The target is a HAD family hydrolase from Alteromonadales.

Target sequence: MNLALFDFDGTITTHDTYTKFVLSHTTTFRLICGATILTPFILLYKCKLLPSSLLRILITKTAFKGVKVNTLASRAKKYANEYLPTVMRNEMVEKIKAHQKNGDRVIIVSASLSPYLVHWSSNMGVELICSELEEKDGKFTGTYVNGDCSGKRKVVNIKKHVDLSSFENIIAYGDTKEDLEMLALANIKFYRGVKM

Starting nanobody, numbered sequentially along the chain: QVQLQESGGGLVQPGGSLRLSCTASESLSNIFVVGWYRQISGKERELVARIYLSYGDTDYSDSVKGRFTITRDNTKNTVYLQMNSLKRGDTAVYYCNALGERDDQLLDIWGQGTQVTVSS

Here is the predicted structure of the unmutated complex.
Amino acid sequence: MNLALFDFDGTITTHDTYTKFVLSHTTTFRLICGATILTPFILLYKCKLLPSSLLRILITKTAFKGVKVNTLASRAKKYANEYLPTVMRNEMVEKIKAHQKNGDRVIIVSASLSPYLVHWSSNMGVELICSELEEKDGKFTGTYVNGDCSGKRKVVNIKKHVDLSSFENIIAYGDTKEDLEMLALANIKFYRGVKM
Amino acid sequence: QVQLQESGGGLVQPGGSLRLSCTASESLSNIFVVGWYRQISGKERELVARIYLSYGDTDYSDSVKGRFTITRDNTKNTVYLQMNSLKRGDTAVYYCNALGERDDQLLDIWGQGTQVTVSS
């Protein structure tokens, strides 16, 4: 049995799905306040002085802290069922299906958010490791259950999810430096669609 | 361009020790993971140990756990593999690999390999 690990944004998709989800599913008031508060951090990020993982943590907190889970749930499902199919890379969807036909275990490992990714992964019949939003008393706390799922956090979360020694081959697909630790787990690696 | 130089291989008796060194030609600041791999004659290259440079975590194959230790010298561009309680089955060519990224370009760099022979 083989294991296939896929990053989502940029690897399976043609576009960043996290930023679009946040911008389209946050109230106008939160967008204005968030843009004001986060401007210094966005500038630091654009100057390469702030990691993208930290910026995502800050954006997620400002966008969703205190938001009712029920308010977001149906819109997140709609986003997954209606928008995500429009940005899939056909060749990568076919690779997922080919792994499934081969009897391989397929896991998506992404910094993108659980409210929408759970629906996409369920529709595809694949397992999911991602940035999970913490809930308390029916509301989002603005924090992650297991941290931002990028870089080393991908490896930590993968090891919690599976026993890597139980697989004959590990195949991994990624497209940015945030995937390099995950790619290192694999004996067969693809970076931006090109075998390493 | 980053190059890796392995050293420290040789002939050793069963139960003996060796320390392998992997020295980079320049700073490891763009390198995220360094690994030691080995190729036993007639087999495919396999992971021995790796170190994640940003936070110091390590992984070992089951066959070397408790006997081998991977470490980094923070003052040098060098990663070490301390090999203790060597067995005849550890005889292989050992390779160092560095995985990183610079200016959106993948760095996937291999050393030339160093022979380790465990024989009485």

All structures and outcomes here are computed rather than measured, so every statement about binding rests on a prediction of the interface.

The first design changes valine 33 to arginine in the binder's CDR1, and the modelled interaction becomes much weaker. Val33 lies against the target's Glu181 and Ala184, both in a helix, whereas with arginine the nanobody has no reliable placement. A positive charge might seem a good partner for Glu181, but arginine is long, and a site that holds valine close to the helix probably lacks room for it. The starting design is kept.

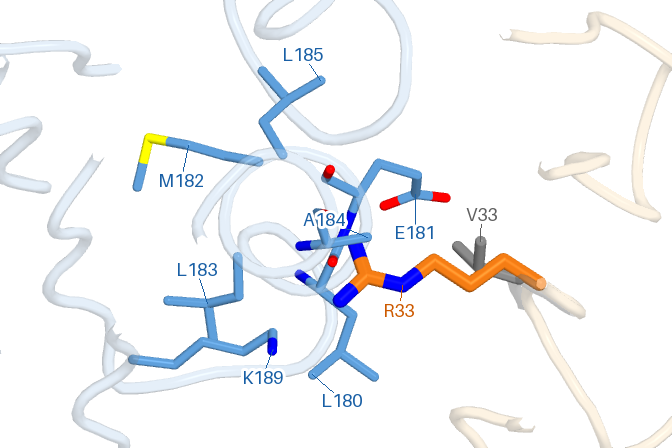
Valine 33 to arginine, overlaid on the earlier pose beside target residues 180 to 185 and Lys189, with the old side chain in gray, the new one in orange and the target in blue. Only one of the repeated predictions is pictured each time, with dashes for its possible hydrogen bonds; the description keeps to bonds found in a majority of the models.

Changing asparagine 30 to aspartate, also in CDR1, weakens the modelled interaction. Asn30 has no stable contact with the target, yet this small change in shape, with its added negative charge, leaves the predicted complex uncertain. The contacts do not explain the loss, and the substitution is dropped.

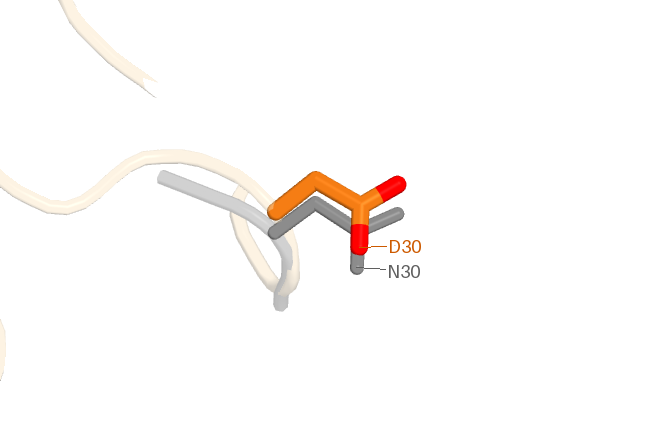
Asparagine 30 to aspartate, with no target residue near enough to be drawn.

The next design combines phenylalanine 32 to isoleucine in CDR1 with tyrosine 52 to asparagine and serine 54 to glycine in CDR2. Its modelled interaction is far weaker than that of the starting design. Originally, Phe32 rests on the target's Lys177 and Leu180, Tyr52 rests on Glu181, and Ser54 only grazes that glutamate. No dependable arrangement emerges after the substitutions. Losing the aromatic rings may uncover the helix, and glycine may loosen CDR2, but their effects cannot be separated.

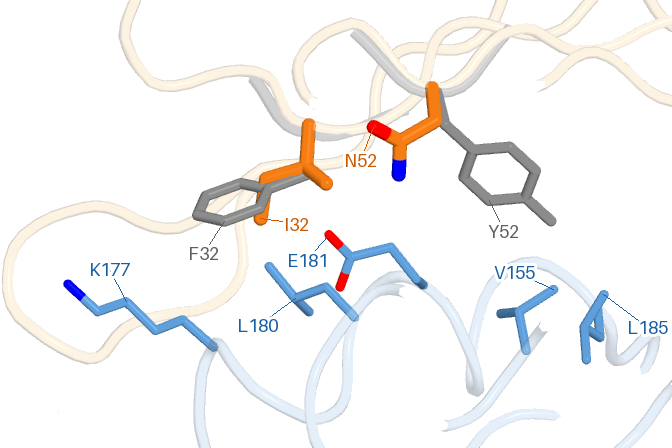
Phenylalanine 32 to isoleucine and tyrosine 52 to asparagine, overlaid on the earlier pose near the target's Val155, Lys177, Leu180, Glu181 and Leu185.

With leucine 99 to serine in CDR3, the modelled interaction again weakens sharply. Leu99 covers the target's Leu180 and Ala184, a nonpolar patch on the helix, and the serine design does not settle into a defined complex. Serine is short and polar, so it probably leaves a gap where leucine shields the patch from water. Leucine stays.

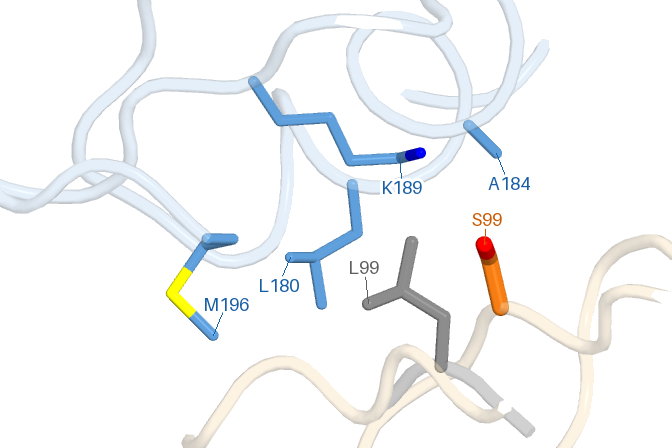
Leucine 99 to serine, with the target's Leu180, Ala184, Lys189 and Met196.

Aspartate 108 to glutamate, further along CDR3, gives a weaker modelled interaction. Asp108 leans on the target's Met196. The longer glutamate instead forms a salt bridge with Lys189, which the binder's Leu99 now touches too. These contacts look favorable and do not account for the decline, a reminder that an added salt bridge need not improve the interface as a whole. The starting design is still the best design so far.

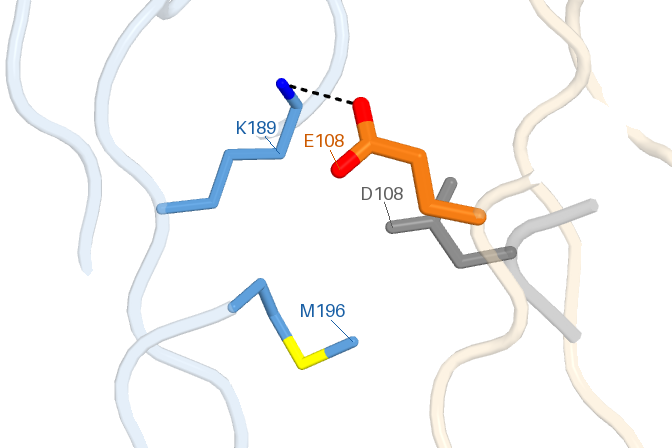
Aspartate 108 to glutamate, with the target's Lys189 and Met196.

Tyrosine 52 to histidine, serine 54 to glycine and leucine 106 to isoleucine together make the modelled interaction much weaker. Before the change, Tyr52 and, faintly, Ser54 meet the target's Glu181, while Leu106 in CDR3 lies on Tyr191 and Met196. Afterwards, the binder's position is unresolved. Histidine offers a smaller ring, and isoleucine branches closer to the backbone, so either could spoil the fit. Both discarded designs that replace Tyr52 also carry Gly54, which prevents blaming the loss of tyrosine alone.

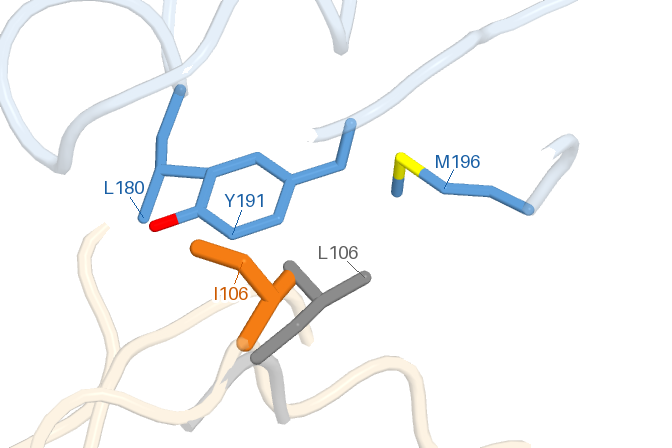
Leucine 106 to isoleucine, overlaid on the earlier pose near the target's Leu180, Tyr191 and Met196.

When aspartate 108 is changed to asparagine, the modelled interaction gets stronger. The neutral amide only brushes the target's Met196, and the binder's Leu99 now packs against that methionine. Leucine is a more natural neighbor for methionine than a charged carboxylate is, which may contribute, although the contact changes are too modest to establish a cause. This becomes the best design so far, and Asn108 is carried forward.

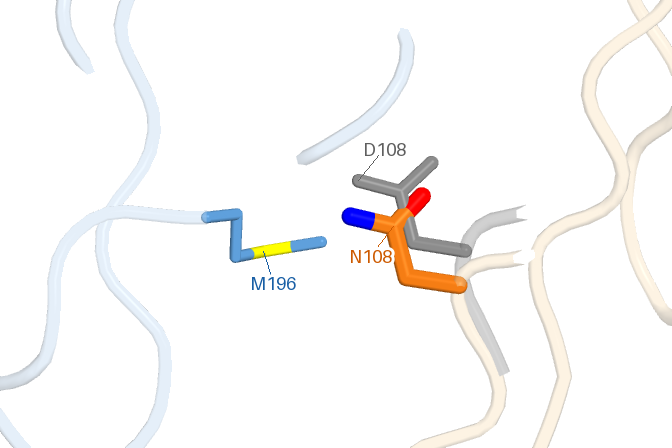
Aspartate 108 to asparagine, beside the target's Met196.

On this background, valine 33 to lysine greatly weakens the modelled interaction. Valine's fit against the target's Glu181 and Ala184 gives way to a complex that cannot be predicted with confidence. Lysine thus behaves like arginine, suggesting that a nearby glutamate does not compensate for putting a long, charged side chain in a close-fitting site. Val33 is retained.

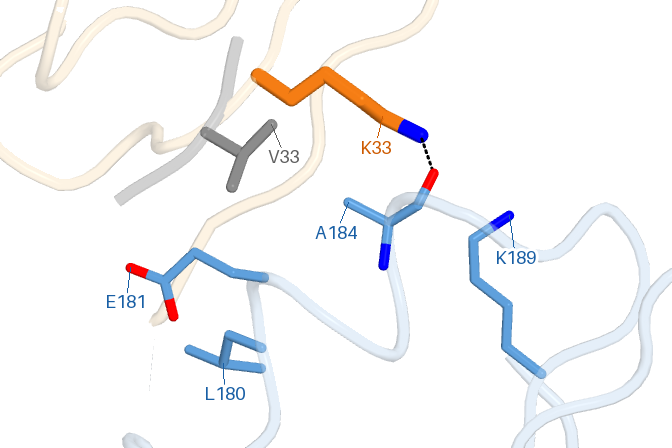
Valine 33 to lysine, with the target's Leu180, Glu181, Ala184 and Lys189.

A stronger modelled interaction follows from phenylalanine 32 to alanine. In the Asn108 design, the ring spans the target's Lys177, Leu180 and Glu181, while alanine touches only Leu180. The ring is evidently dispensable, and a methyl group may preserve the useful nonpolar contact without crowding the charged residues on either side. The earlier design with isoleucine here also altered CDR2, so it is no clean test of size. Ala32 joins Asn108 in the best design so far.

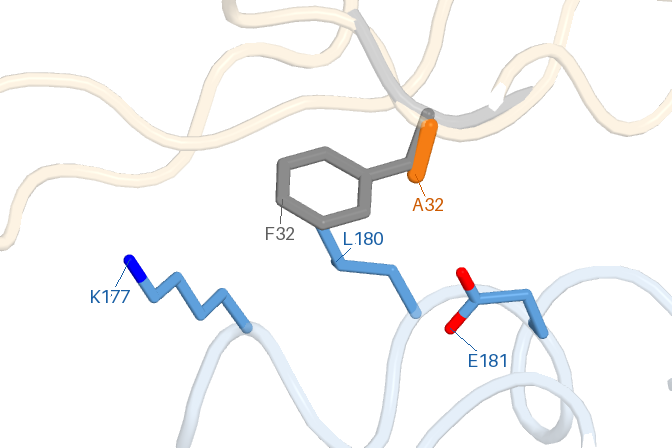
Phenylalanine 32 to alanine, with the target's Lys177, Leu180 and Glu181.

Another design makes three substitutions: serine 54 to lysine, tyrosine 55 to aspartate, and asparagine 108 back to aspartate. The modelled interaction strengthens. Where Tyr55 merely lay against the target's Lys152, Asp55 forms a salt bridge with it. The binder's Asp57 now pairs with the same lysine, and Tyr52 packs alongside. Lys54 has no lasting contact, in place of serine's faint touch on Glu181, and residue 108 trades its packing on Met196 for a salt bridge with Lys189.

Surrounding Lys152 with acidic groups is a plausible source of the gain, but no substitution is tested alone. The return of Asp108 also suggests that the preference at that position may depend on the rest of the binder. All three are carried forward with Ala32.

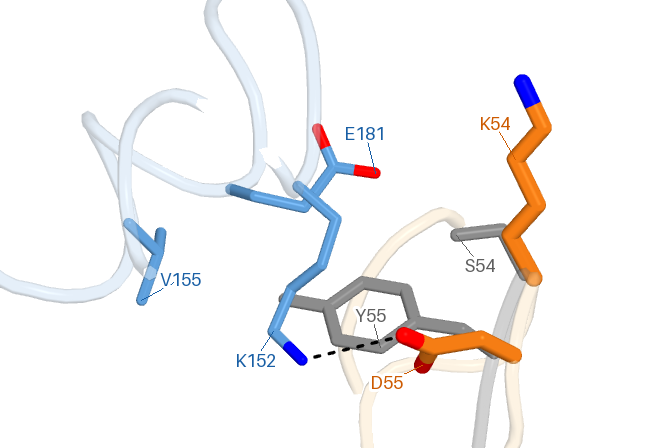
Tyrosine 55 to aspartate and serine 54 to lysine, with the target's Lys152, Val155 and Glu181.

Leucine 106 to methionine leaves the modelled interaction essentially unchanged. Methionine keeps leucine's contacts with the target's Tyr191 and Met196 and also reaches Leu180. Both side chains are hydrophobic and similar in volume, so they appear to cover this surface about equally well. With no clear advantage from the extra reach, Leu106 remains.

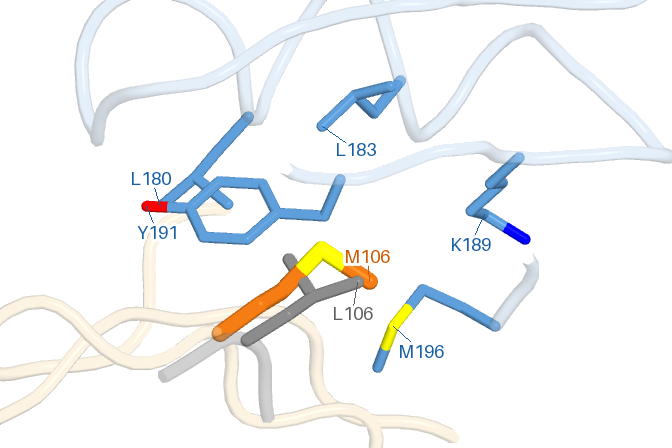
Leucine 106 to methionine, with the target's Leu180, Leu183, Lys189, Tyr191 and Met196.

Combining leucine 99 to tyrosine, glutamate 101 to arginine and leucine 106 to proline, all in CDR3, yields a far weaker modelled interaction. In the best design so far, Leu99 nestles among the target's Leu180, Leu183, Ala184 and Lys189, Glu101 lies along Lys177 and Leu180, and Leu106 covers Tyr191 and Met196. The altered loop gives no trustworthy binding geometry. Tyrosine may be too bulky, arginine brings positive charge near Lys177, and proline restricts the backbone. Any of these could matter, and none is kept.

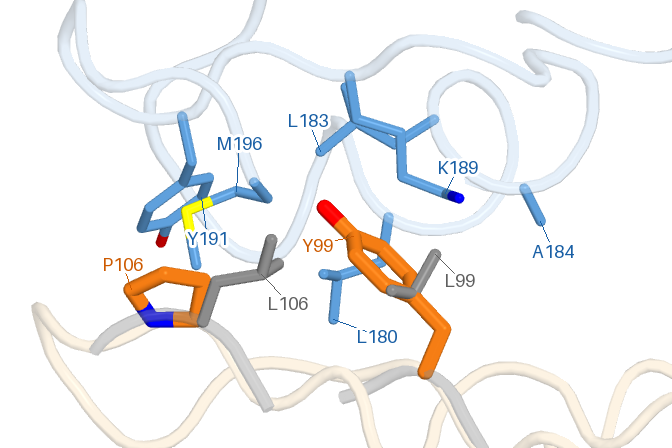
Leucine 99 to tyrosine and leucine 106 to proline, overlaid on the earlier pose near the target's Leu180, Leu183, Ala184, Lys189, Tyr191 and Met196.

Glutamate 101 to aspartate makes little difference to the modelled interaction. The shorter acid still rests on the target's Lys177 and Leu180, and adds packing and a hydrogen bond with Tyr191. Meanwhile, the binder's Asp104 loses its salt bridge with the target's Arg192. The gain and loss may roughly cancel, and Glu101 is retained.

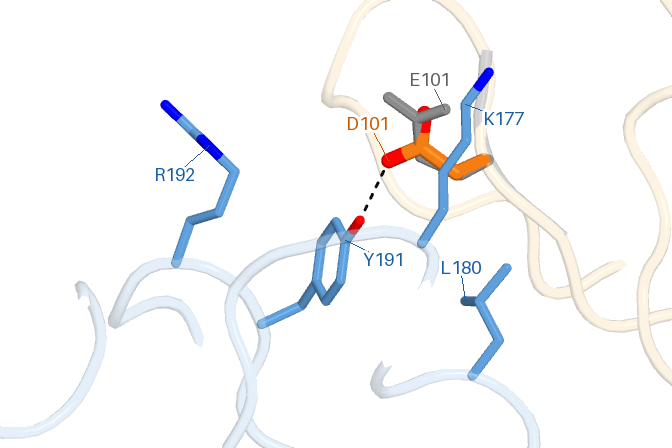
Glutamate 101 to aspartate, with the target's Lys177, Leu180, Tyr191 and Arg192.

The modelled interaction weakens greatly with aspartate 55 to glutamine, aspartate 57 to glutamate and aspartate 108 to glycine. Gln55 hardly reaches the target's Lys152 and loses the salt bridge, though Glu57 preserves its own. Gly108 cannot pair with Lys189 and only skims Met196.

The binder also shifts. Its framework residue Tyr37 gains hydrogen bonds to the target's Ala186 backbone and Lys189, and packs against Asn187, but Val33 leaves Glu181 and Tyr52 leaves Lys152 and Val155. The new contacts apparently fail to replace the lost charge pairs and packing, though no single substitution can be held responsible. The three aspartates stay.

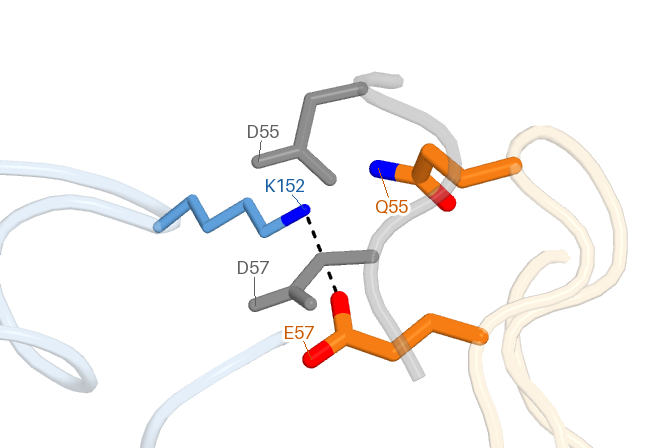
Aspartate 57 to glutamate and aspartate 55 to glutamine, beside the target's Lys152.

Glycine 100 to proline in CDR3 produces a much weaker modelled interaction. Gly100 makes only glancing contact with the target's Leu180, yet the proline design finds no convincing position on the target. Glycine permits backbone angles that proline forbids, so the substitution may distort the loop between Leu99 and Glu101, both of which lie on the target. It is not adopted.

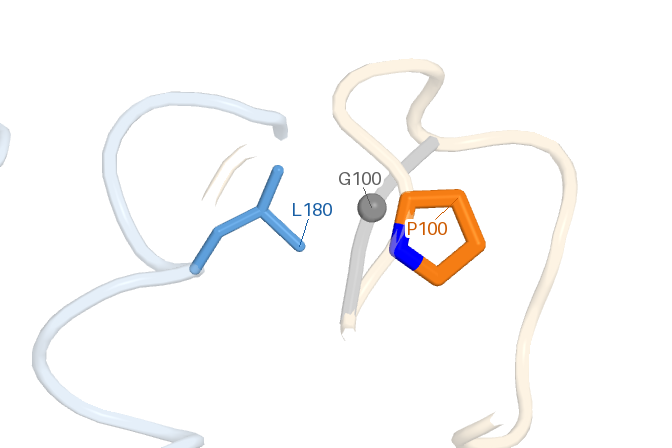
Glycine 100 to proline, overlaid on the earlier pose beside the target's Leu180.

After valine 33 to threonine, the modelled interaction is about as strong as before. Threonine has nearly the shape of valine and sits on the same target residues, Glu181 and Ala184. Set beside the arginine and lysine results, this suggests that the site needs a compact side chain but tolerates a hydroxyl group. Valine is kept.

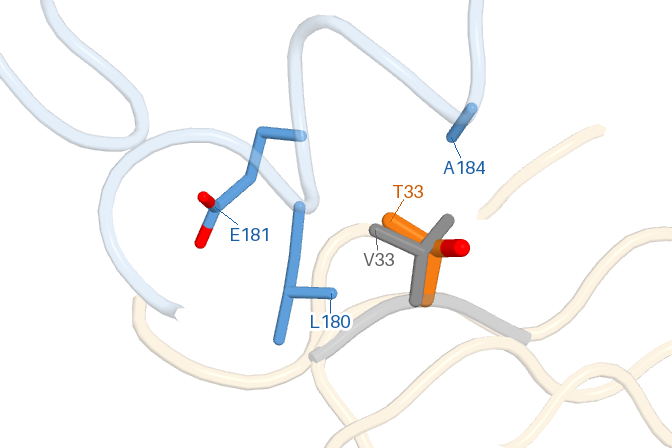
Valine 33 to threonine, with the target's Leu180, Glu181 and Ala184.

The best design overall carries phenylalanine 32 to alanine, serine 54 to lysine and tyrosine 55 to aspartate, with position 108 back at its original aspartate. Its interface is confidently predicted, and its modelled interaction is far stronger than that of the starting design.

Final nanobody sequence: QVQLQESGGGLVQPGGSLRLSCTASESLSNIAVVGWYRQISGKERELVARIYLKDGDTDYSDSVKGRFTITRDNTKNTVYLQMNSLKRGDTAVYYCNALGERDDQLLDIWGQGTQVTVSS

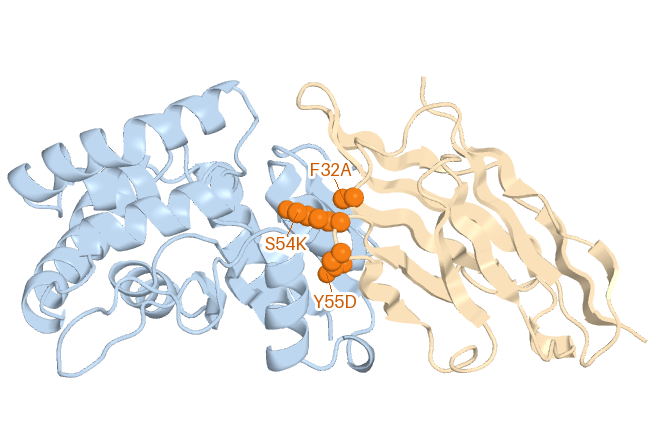
The whole final complex, with the target in pale blue, the binder in pale orange and the side chains that differ from the start as orange spheres.

The predictions favor a binder that fits closely over the target's helix from Lys177 to Leu185. That means alanine rather than phenylalanine at binder position 32, compact valine or threonine at 33, and leucine at 99 on the patch around Leu180 and Ala184. Leucine or methionine at 106 covers the target's Tyr191 and Met196, and either acid serves at 101. In the best design, the binder's Arg50 also hydrogen-bonds to the backbone of Ala184, while Tyr52 spans Lys152, Val155 and Glu181.

Around this core, the favored design meets the target's positive charges with aspartates: Asp55 and Asp57 at Lys152, Asp59 at Lys159, Asp104 at Arg192 and Asp108 at Lys189. Their individual contributions remain uncertain, and position 108 also accepts asparagine in an earlier design. The predictions argue against long basic side chains at 33, serine at 99, proline at 100, aspartate at 30 and glutamate at 108, and against assuming that more contacts make a better interface.